# A nanobody against competence damage-inducible protein A

A tyrosine, the second of two side by side on a β-strand, is the landmark of this site on competence damage-inducible protein A from Lactobacillaceae. Its ring offers a binder both a flat surface and a hydroxyl.

Target: MDIPTLAKYLAKRKLTLTSAESLTSGTFQSQLAATPQASQIYPGGFITYATTAKTKLLGVPAALIAKYGVVSPEVAKSMAQQARKIAGTDFALAFTGVAGPDKLEGVMVGTVCIGLANPETTLAKTYYFPGEPESVMTQSCQAGIDLLVQYLQKY

Starting nanobody: EVQLVESGGGVVQPGGSLRLSCAASGFTISDYLLYWYRQAAGIERELIASIAPNGGTSYVDSVKGRFTISRDNSENTMYLQMNSLRAEDTGLYYCTAILLYTETSDSGDARYWGQGTLVTVSS

Backbone model:
């Protein structure tokens, strides 16, 4: 499924979506905002590029980040959960990882954790994406869509 | 049953060396992101090194050049070679594994942890 199709699906069902984006830097939500359905399905989102922004803007516990690292399934779940709560949406996606050229010490470039907060569940999935930074970001956005689609029909 | 068992810790003088092992059972490490963490007394766990399925590695600056993470898929074991040890390296060392491309649940079952192996650097 692509973004235009996802936006039509959400709009038809009167469902809403936000995102909390670190490595993707708003790439996912800017694509969502560019759809004709944006005002119905997308109230806004979060770009939490820096570690401290995850706590300050989303309320991700600093202790959680310290324990598991900022690129972890645990932090991705918290980012998605907090984004969904604050934005008041039906779903939220979260993207935290390392695309390069910026490094994160101790974390392999290409490591991406994607969180999904559904109305009843929150989960995460960890990926290793090869390629240049832009390719890592593109693969991350598509993987986020694919993860959400697996759960959409349950709602 | 899935287990990770750390070993190789001990007491060592500053400047000394240790080699830690993390033996996996119940799963094959080849498809996992593998990590070493350490925890000093009264401090949160900190990530120190990682190794990807393709063999790529990453380190925090405080251990870079002194520590080497490696794995042996045939022994189903990850290693941490620690050289030029310092007092600040003292702590419990944990290994952990995250399965790629597999969902976690709300229960927080994102990865497996061992019980840790103690490294003490003292003169």
């Amino acid at each position: 499924m692509d973004i235009p199709t996802l936006a039509k699906y959400l709009a038809k069902r009167k469902l809403t979506l936000t995102s909390a984006e670190s490595l993707t830097s708003g790439t996912f939500q800017s694509q969502l905002a560019a759809t004709p359905q944006a005002s119905q399905i997308y109230p806004g989102g979060f770009i939490t590029y820096a570690t401290t922004a995850k706590t300050k803007l989303l309320g991700v516990p600093a202790a959680l980040i310290a324990k598991y690292g900022v690129v972890s399934p645990e932090v991705a779940k918290s980012m998605a959960q907090q984004a969904r709560k604050i934005a008041g949406t039906d779903f939220a996606l979260a993207f935290t990882g390392v695309a390069g050229p910026d490094k994160l010490e101790g974390v392999m470039v290409g490591t991406v954790c994607i969180g999904l907060a559904n109305p009843e569940t929150t989960l995460a999935k960890t990926y290793y994406f090869p390629g240049e930074p832009e390719s890592v970001m593109t693969q991350s956005c598509q993987a986020g869509i694919d993860l959400l689609v697996q759960y959409l029909q349950k709602y | 049953e899935v287990q990770l068992v750390e070993s190789g810790g001990g007491v060592v003088q500053p400047g000394g060396s240790l080699r830690l092992s993390c033996a996996a059972s119940g799963f094959t490490i080849s498809d996992y992101l593998l990590y070493w963490y350490r925890q000093a007394a009264g401090i949160e766990r900190e990530l120190i090194a990682s190794i990807a399925p393709n063999g790529g590695t990453s380190y925090v600056d405080s251990v870079k050049g002194r520590f080497t993470i490696s794995r042996d898929n045939s022994e189903n074991t990850m290693y941490l070679q620690m050289n030029s040890l310092r007092a600040e390296d003292t702590g419990l060392y944990y290994c952990t594994a995250i399965l790629l491309y597999t969902e976690t649940s709300d229960s927080g079952d994102a990865r497996y942890w061992g019980q840790g192996t103690l490294v003490t650097v003292s003169s």

Every structure and binding outcome here is computed rather than measured. Numbering runs sequentially along each chain, without an antibody scheme. All mutations are in the binder, and each mutant is compared with the reference, the best design so far.

1. Q: Up, down, or flat: predicted binding after Thr104 to Val in CDR3?
A: Up. Threonine has no steady partner, whereas valine makes a backbone-to-backbone hydrogen bond with target Ala124. A nonpolar, strand-favoring residue plausibly helps the loop lie along the target strand. Elsewhere, binder Ala52 and Tyr101 gain contacts with target Tyr128 and Lys125, while binder Tyr59 loses its bond to target Gly106. Val104 is kept.

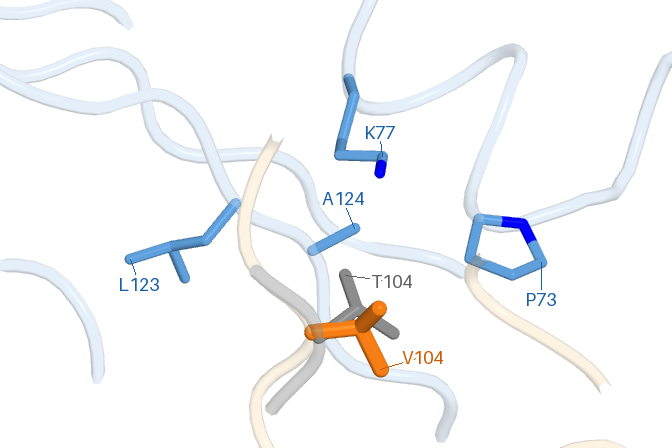
Thr104 to Val, with the old side chain gray, the new one orange, and target Pro73, Lys77, Leu123 and Ala124 blue. Dashes in these pictures mark polar contacts in a single prediction; the text goes by what most predictions agree on, which may be fewer bonds.

2. Q: Are Asn54 to Asp, Ser58 to Tyr and Val104 to Thr together bad news?
A: Yes, predicted binding suffers badly, and the mutant cannot be placed reliably. In the reference, binder Asn54 rests on target Tyr128, and binder Ser58 hydrogen-bonds to target Gly106 and Val107. Tyrosine may crowd that loop, and threonine undoes the previous gain, but the effects cannot be separated.

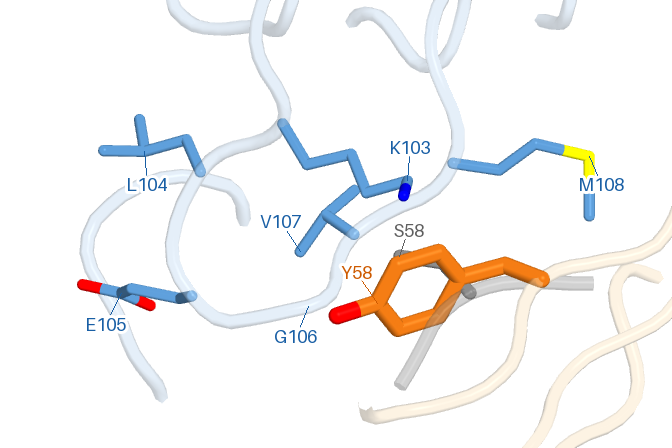
Ser58 to Tyr, with the target segment from Lys103 through Met108.

3. Q: We need a binder at least as good as the reference. Does Val104 to Ser clear that bar?
A: No, it is predicted to fall far short. Valine pairs with target Ala124, while serine yields no convincing complex. Being polar and unbranched, serine may support an extended backbone poorly.

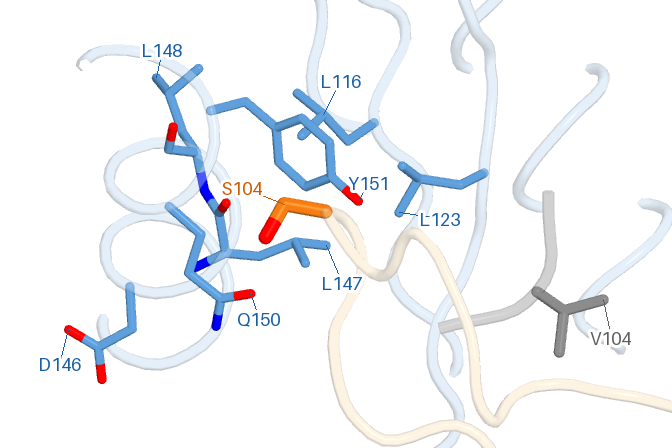
Val104 to Ser, laid onto the reference pose, with target Leu123, Leu147, Gln150 and Tyr151.

4. Q: Does the mutant with Ala52 to Leu and Ile98 to Ser lose predicted affinity?
A: Yes, a great deal, and no dependable arrangement emerges. Binder Ala52 had fitted against target Met108 and Tyr128, and binder Ile98 against target Pro73 and Thr126. Leucine may overfill one spot, serine may underfill the other, or both.

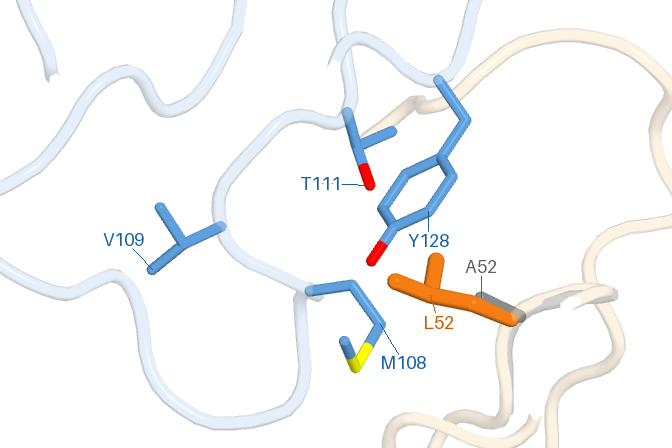
Ala52 to Leu, laid onto the reference pose, with target Met108, Val109, Thr111 and Tyr128.

5. Q: Would Ile98 to Leu, Thr102 to Ser and Val104 to Ser make a stronger or weaker candidate?
A: Far weaker, the prediction suggests, with no trustworthy placement. Binder Ile98 and Val104 had firm contacts, while Thr102 only grazed the target. Ser104 is already damaging alone, so we learn little about its companions.

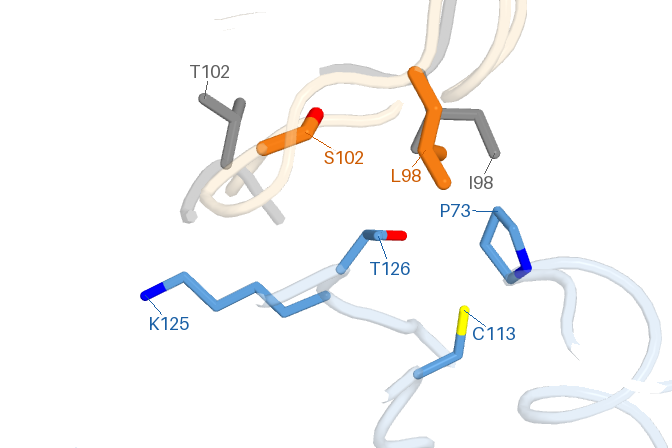
Ile98 to Leu and Thr102 to Ser, laid onto the reference pose, with target Pro73, Lys125 and Thr126.

6. Q: After Ala110 to Ile, is predicted binding up, down, or flat?
A: Down. Alanine sits against target Pro73, but isoleucine finds no lasting contact. The larger, branched side chain probably fits poorly beside this helix, and the reference stands.

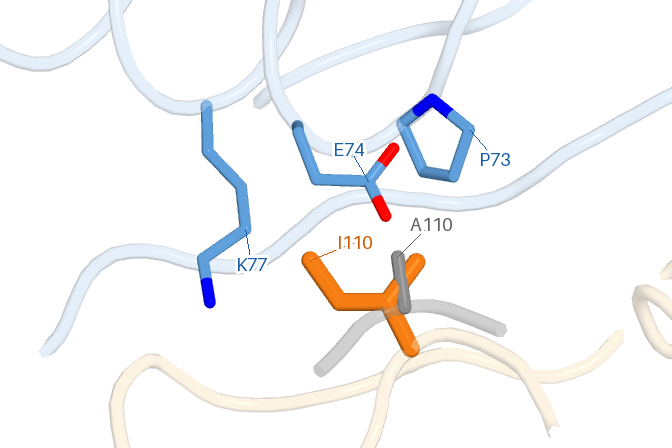
Ala110 to Ile, with target Pro73, Glu74 and Lys77.

7. Q: Frankly, is Ser105 to Ile bad news?
A: No, good news: predicted binding rises. Serine's backbone bonds to target Lys77; isoleucine instead lies against target Thr121 and Leu123, whose nonpolar surfaces likely suit it. Binder Asp106 takes over the Lys77 bond but stops packing against target Thr122, and binder Tyr101 loses its bond to target Lys125. Ile105 joins the reference.

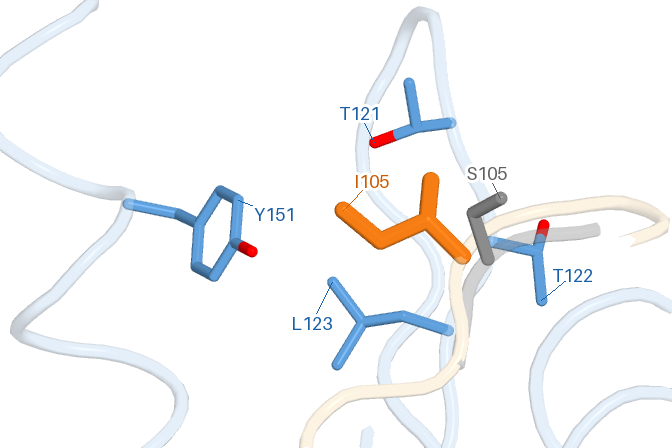
Ser105 to Ile, with target Thr121, Thr122, Leu123 and Tyr151.

8. Q: Do Asn54 to Asp and Leu99 to Gln together measure up to the reference?
A: Yes, and they are predicted to surpass it. Binder Asp54 stays against target Tyr128, here without asparagine's hydrogen bond, and binder residue 99 merely brushes target Thr126 either way. Binder Leu33 and Pro53 also lose packing, so the contacts do not explain the gain. Both mutations carry forward.

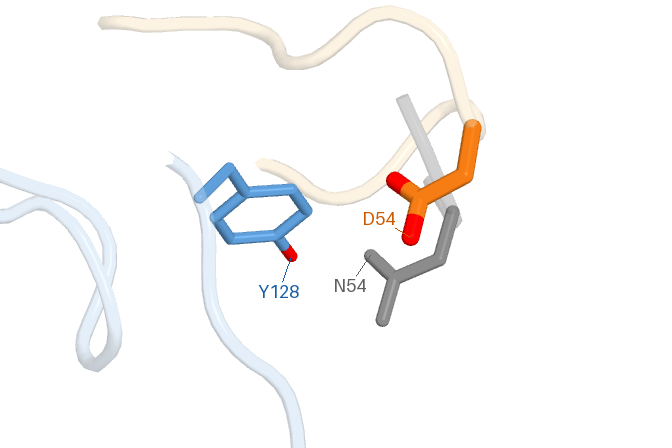
Asn54 to Asp, with target Tyr128.

9. Q: Do Val104 to Thr, Ile105 to Pro and Asp106 to Ser cost predicted affinity?
A: Yes, it drops. The old trio runs along target residues 121 to 124, pairing backbones with Thr122 and Ala124, and also engages target Lys77. The new trio only skims target Lys125 and Gln150. Binder Tyr101 gains contacts with those two, apparently too little to replace the lost pairing.

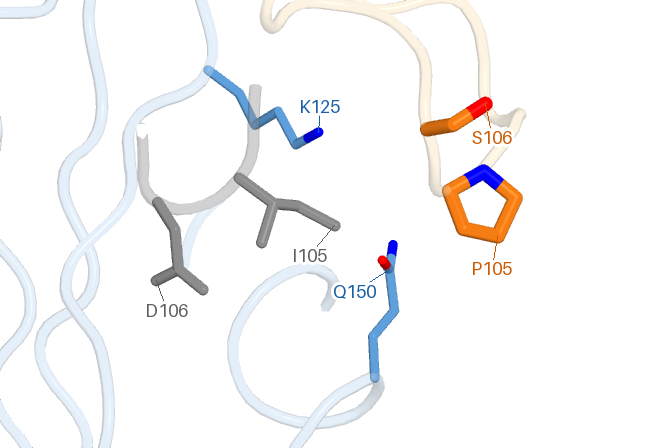
Ile105 to Pro and Asp106 to Ser, with the old binder laid onto the new pose, beside target Lys125 and Gln150.

10. Q: Would Thr102 to Val make a stronger or weaker candidate?
A: Neither; it is predicted to be about equivalent. Both residues scarcely reach target Ala124 and Lys125, so trading a hydroxyl for a methyl presumably matters little. Thr102 stays.

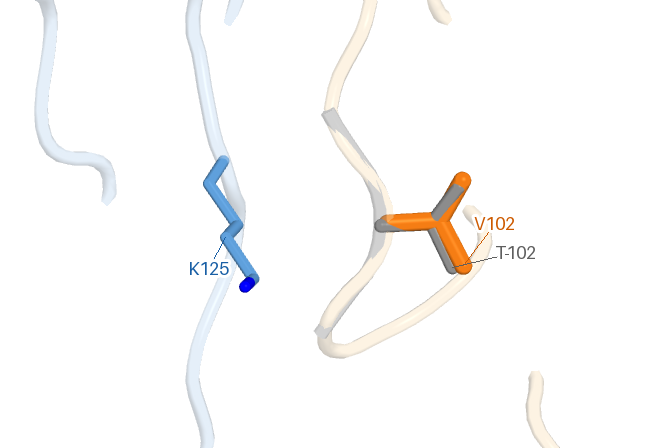
Thr102 to Val, with target Lys125.

11. Q: Up, down, or flat: predicted binding after Ile105 to Pro, Asp106 to Ser and Gly108 to Pro?
A: Sharply down. These positions give up their hold on target Lys77, Thr121, Thr122 and Leu123, and binder Glu103, Val104 and Ala110 lose packing too. Proline restricts the backbone and lacks an amide hydrogen, which may disrupt this stretch, though no single mutation can be blamed.

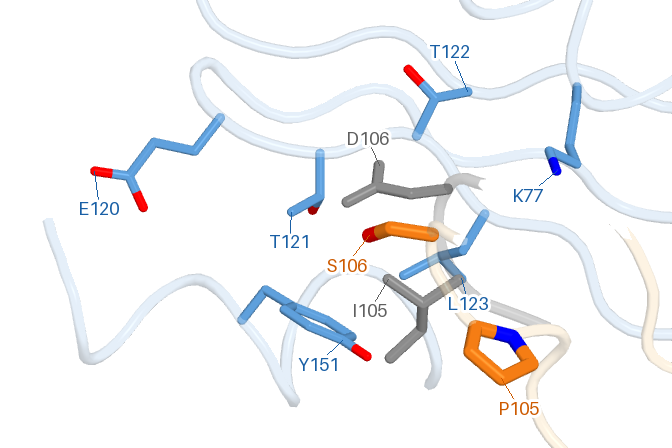
Ile105 to Pro and Asp106 to Ser, with target Lys77, Thr121, Thr122 and Leu123.

12. Q: Do Ser58 to Ala, Gly108 to Gln and Asp109 to Pro spell trouble?
A: No, predicted binding improves. Binder Ala58 gives up serine's hydrogen bonds but still nestles against target Gly106, Val107 and Met108, and binder Tyr59 regains its backbone bond to that glycine. Binder Gln108 loses glycine's bond to target Lys77, and binder residue 109 still has no steady partner. Restored pairing or a stiffer CDR3 could be responsible. All three mutations are kept.

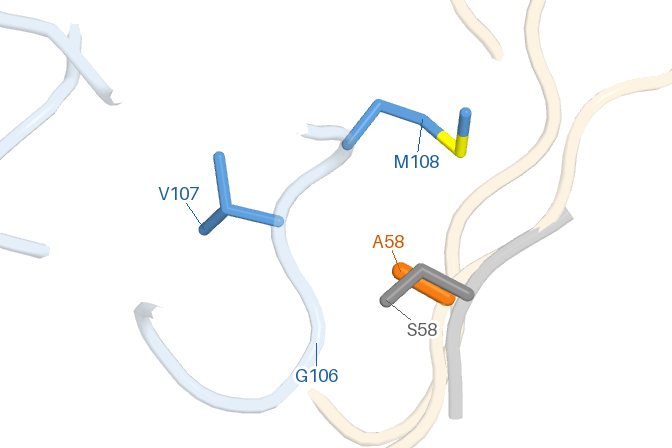
Ser58 to Ala, with target Gly106, Val107 and Met108.

13. Q: Does Thr57 to Ser clear the bar set by the reference?
A: It roughly matches it in predicted binding. Either residue only grazes target Met108, so the methyl group seems dispensable. The reference keeps Thr57.

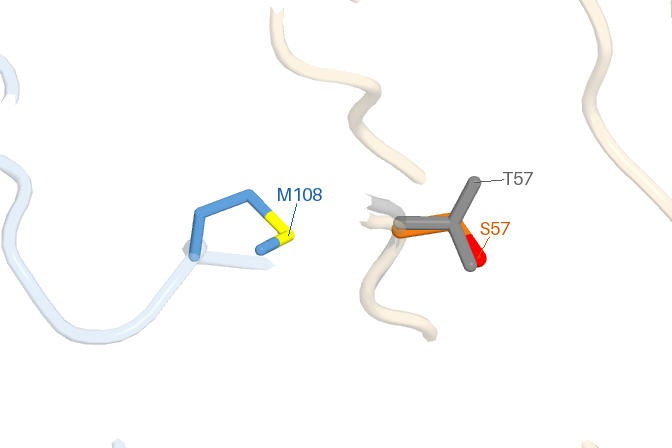
Thr57 to Ser, with target Met108.

14. Q: Does the Leu100 to Ala mutant lose predicted affinity?
A: Yes, heavily. Leucine spans target Thr126, Tyr127 and Tyr128, whereas alanine hardly reaches the first. Binder Asp54 also loses a hydrogen bond to Tyr128 that the current reference has. New contacts between binder Glu103 and target Tyr151 do not compensate, suggesting that leucine is a hydrophobic anchor.

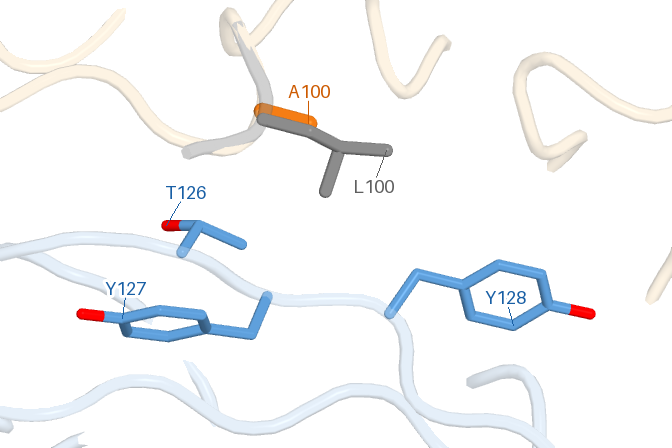
Leu100 to Ala, with target Thr126, Tyr127 and Tyr128.

15. Q: Would Tyr101 to Phe with Glu103 to Tyr be a stronger or weaker candidate?
A: Much weaker, by prediction. Phenylalanine keeps the backbone pairing with target Thr126 but lacks the hydroxyl that bonds to target Tyr128's backbone. Replacing glutamate removes a salt bridge to target Lys125 and packing against target Leu123 and Leu147. Either loss could matter.

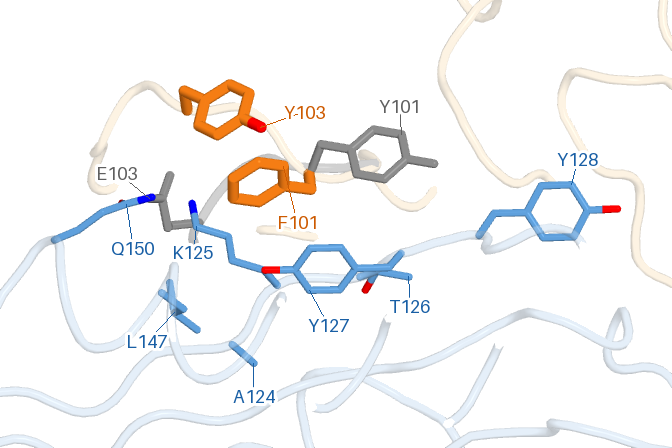
Tyr101 to Phe and Glu103 to Tyr, with target Ala124 through Tyr128, Leu147 and Gln150.

The best design is mutant 12, which has a confidently modelled interface and is predicted to bind far better than the start. It carries Asn54 to Asp, Ser58 to Ala, Leu99 to Gln, Thr104 to Val, Ser105 to Ile, Gly108 to Gln and Asp109 to Pro.

Final nanobody: EVQLVESGGGVVQPGGSLRLSCAASGFTISDYLLYWYRQAAGIERELIASIAPDGGTAYVDSVKGRFTISRDNSENTMYLQMNSLRAEDTGLYYCTAIQLYTEVIDSQPARYWGQGTLVTVSS

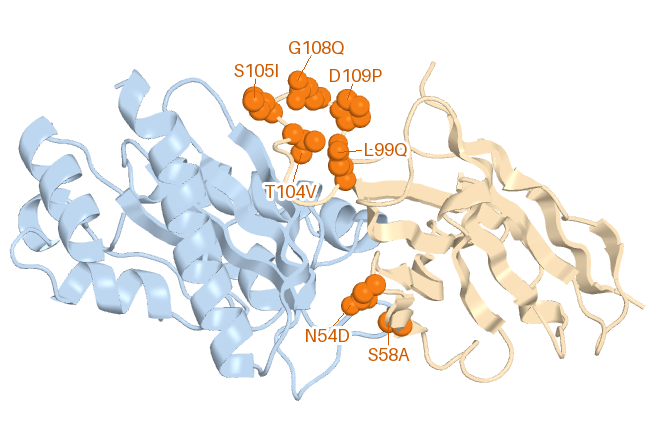
The final complex, with the target pale blue, the binder pale orange, and side chains that differ from the start as orange spheres.

So what does this target want? The predictions favor a CDR3 that follows its strand, with binder Tyr101, Val104 and Asp106 pairing backbones with target Thr126, Ala124 and Thr122. Single mutations support nonpolar side chains along that stretch: leucine at 100, valine at 104 and isoleucine at 105. Combined mutations suggest, less firmly, keeping the binder's Ile98, the Tyr101 hydroxyl and the Glu103 charge, along with small CDR2 residues at 52 and 58 beside target Met108.

The predictions disfavor shrinking binder position 100, a small polar residue at 104, added bulk at 110, and combinations that put proline at 105 with serine at 106. Binder positions 57 and 102 appear to tolerate conservative changes.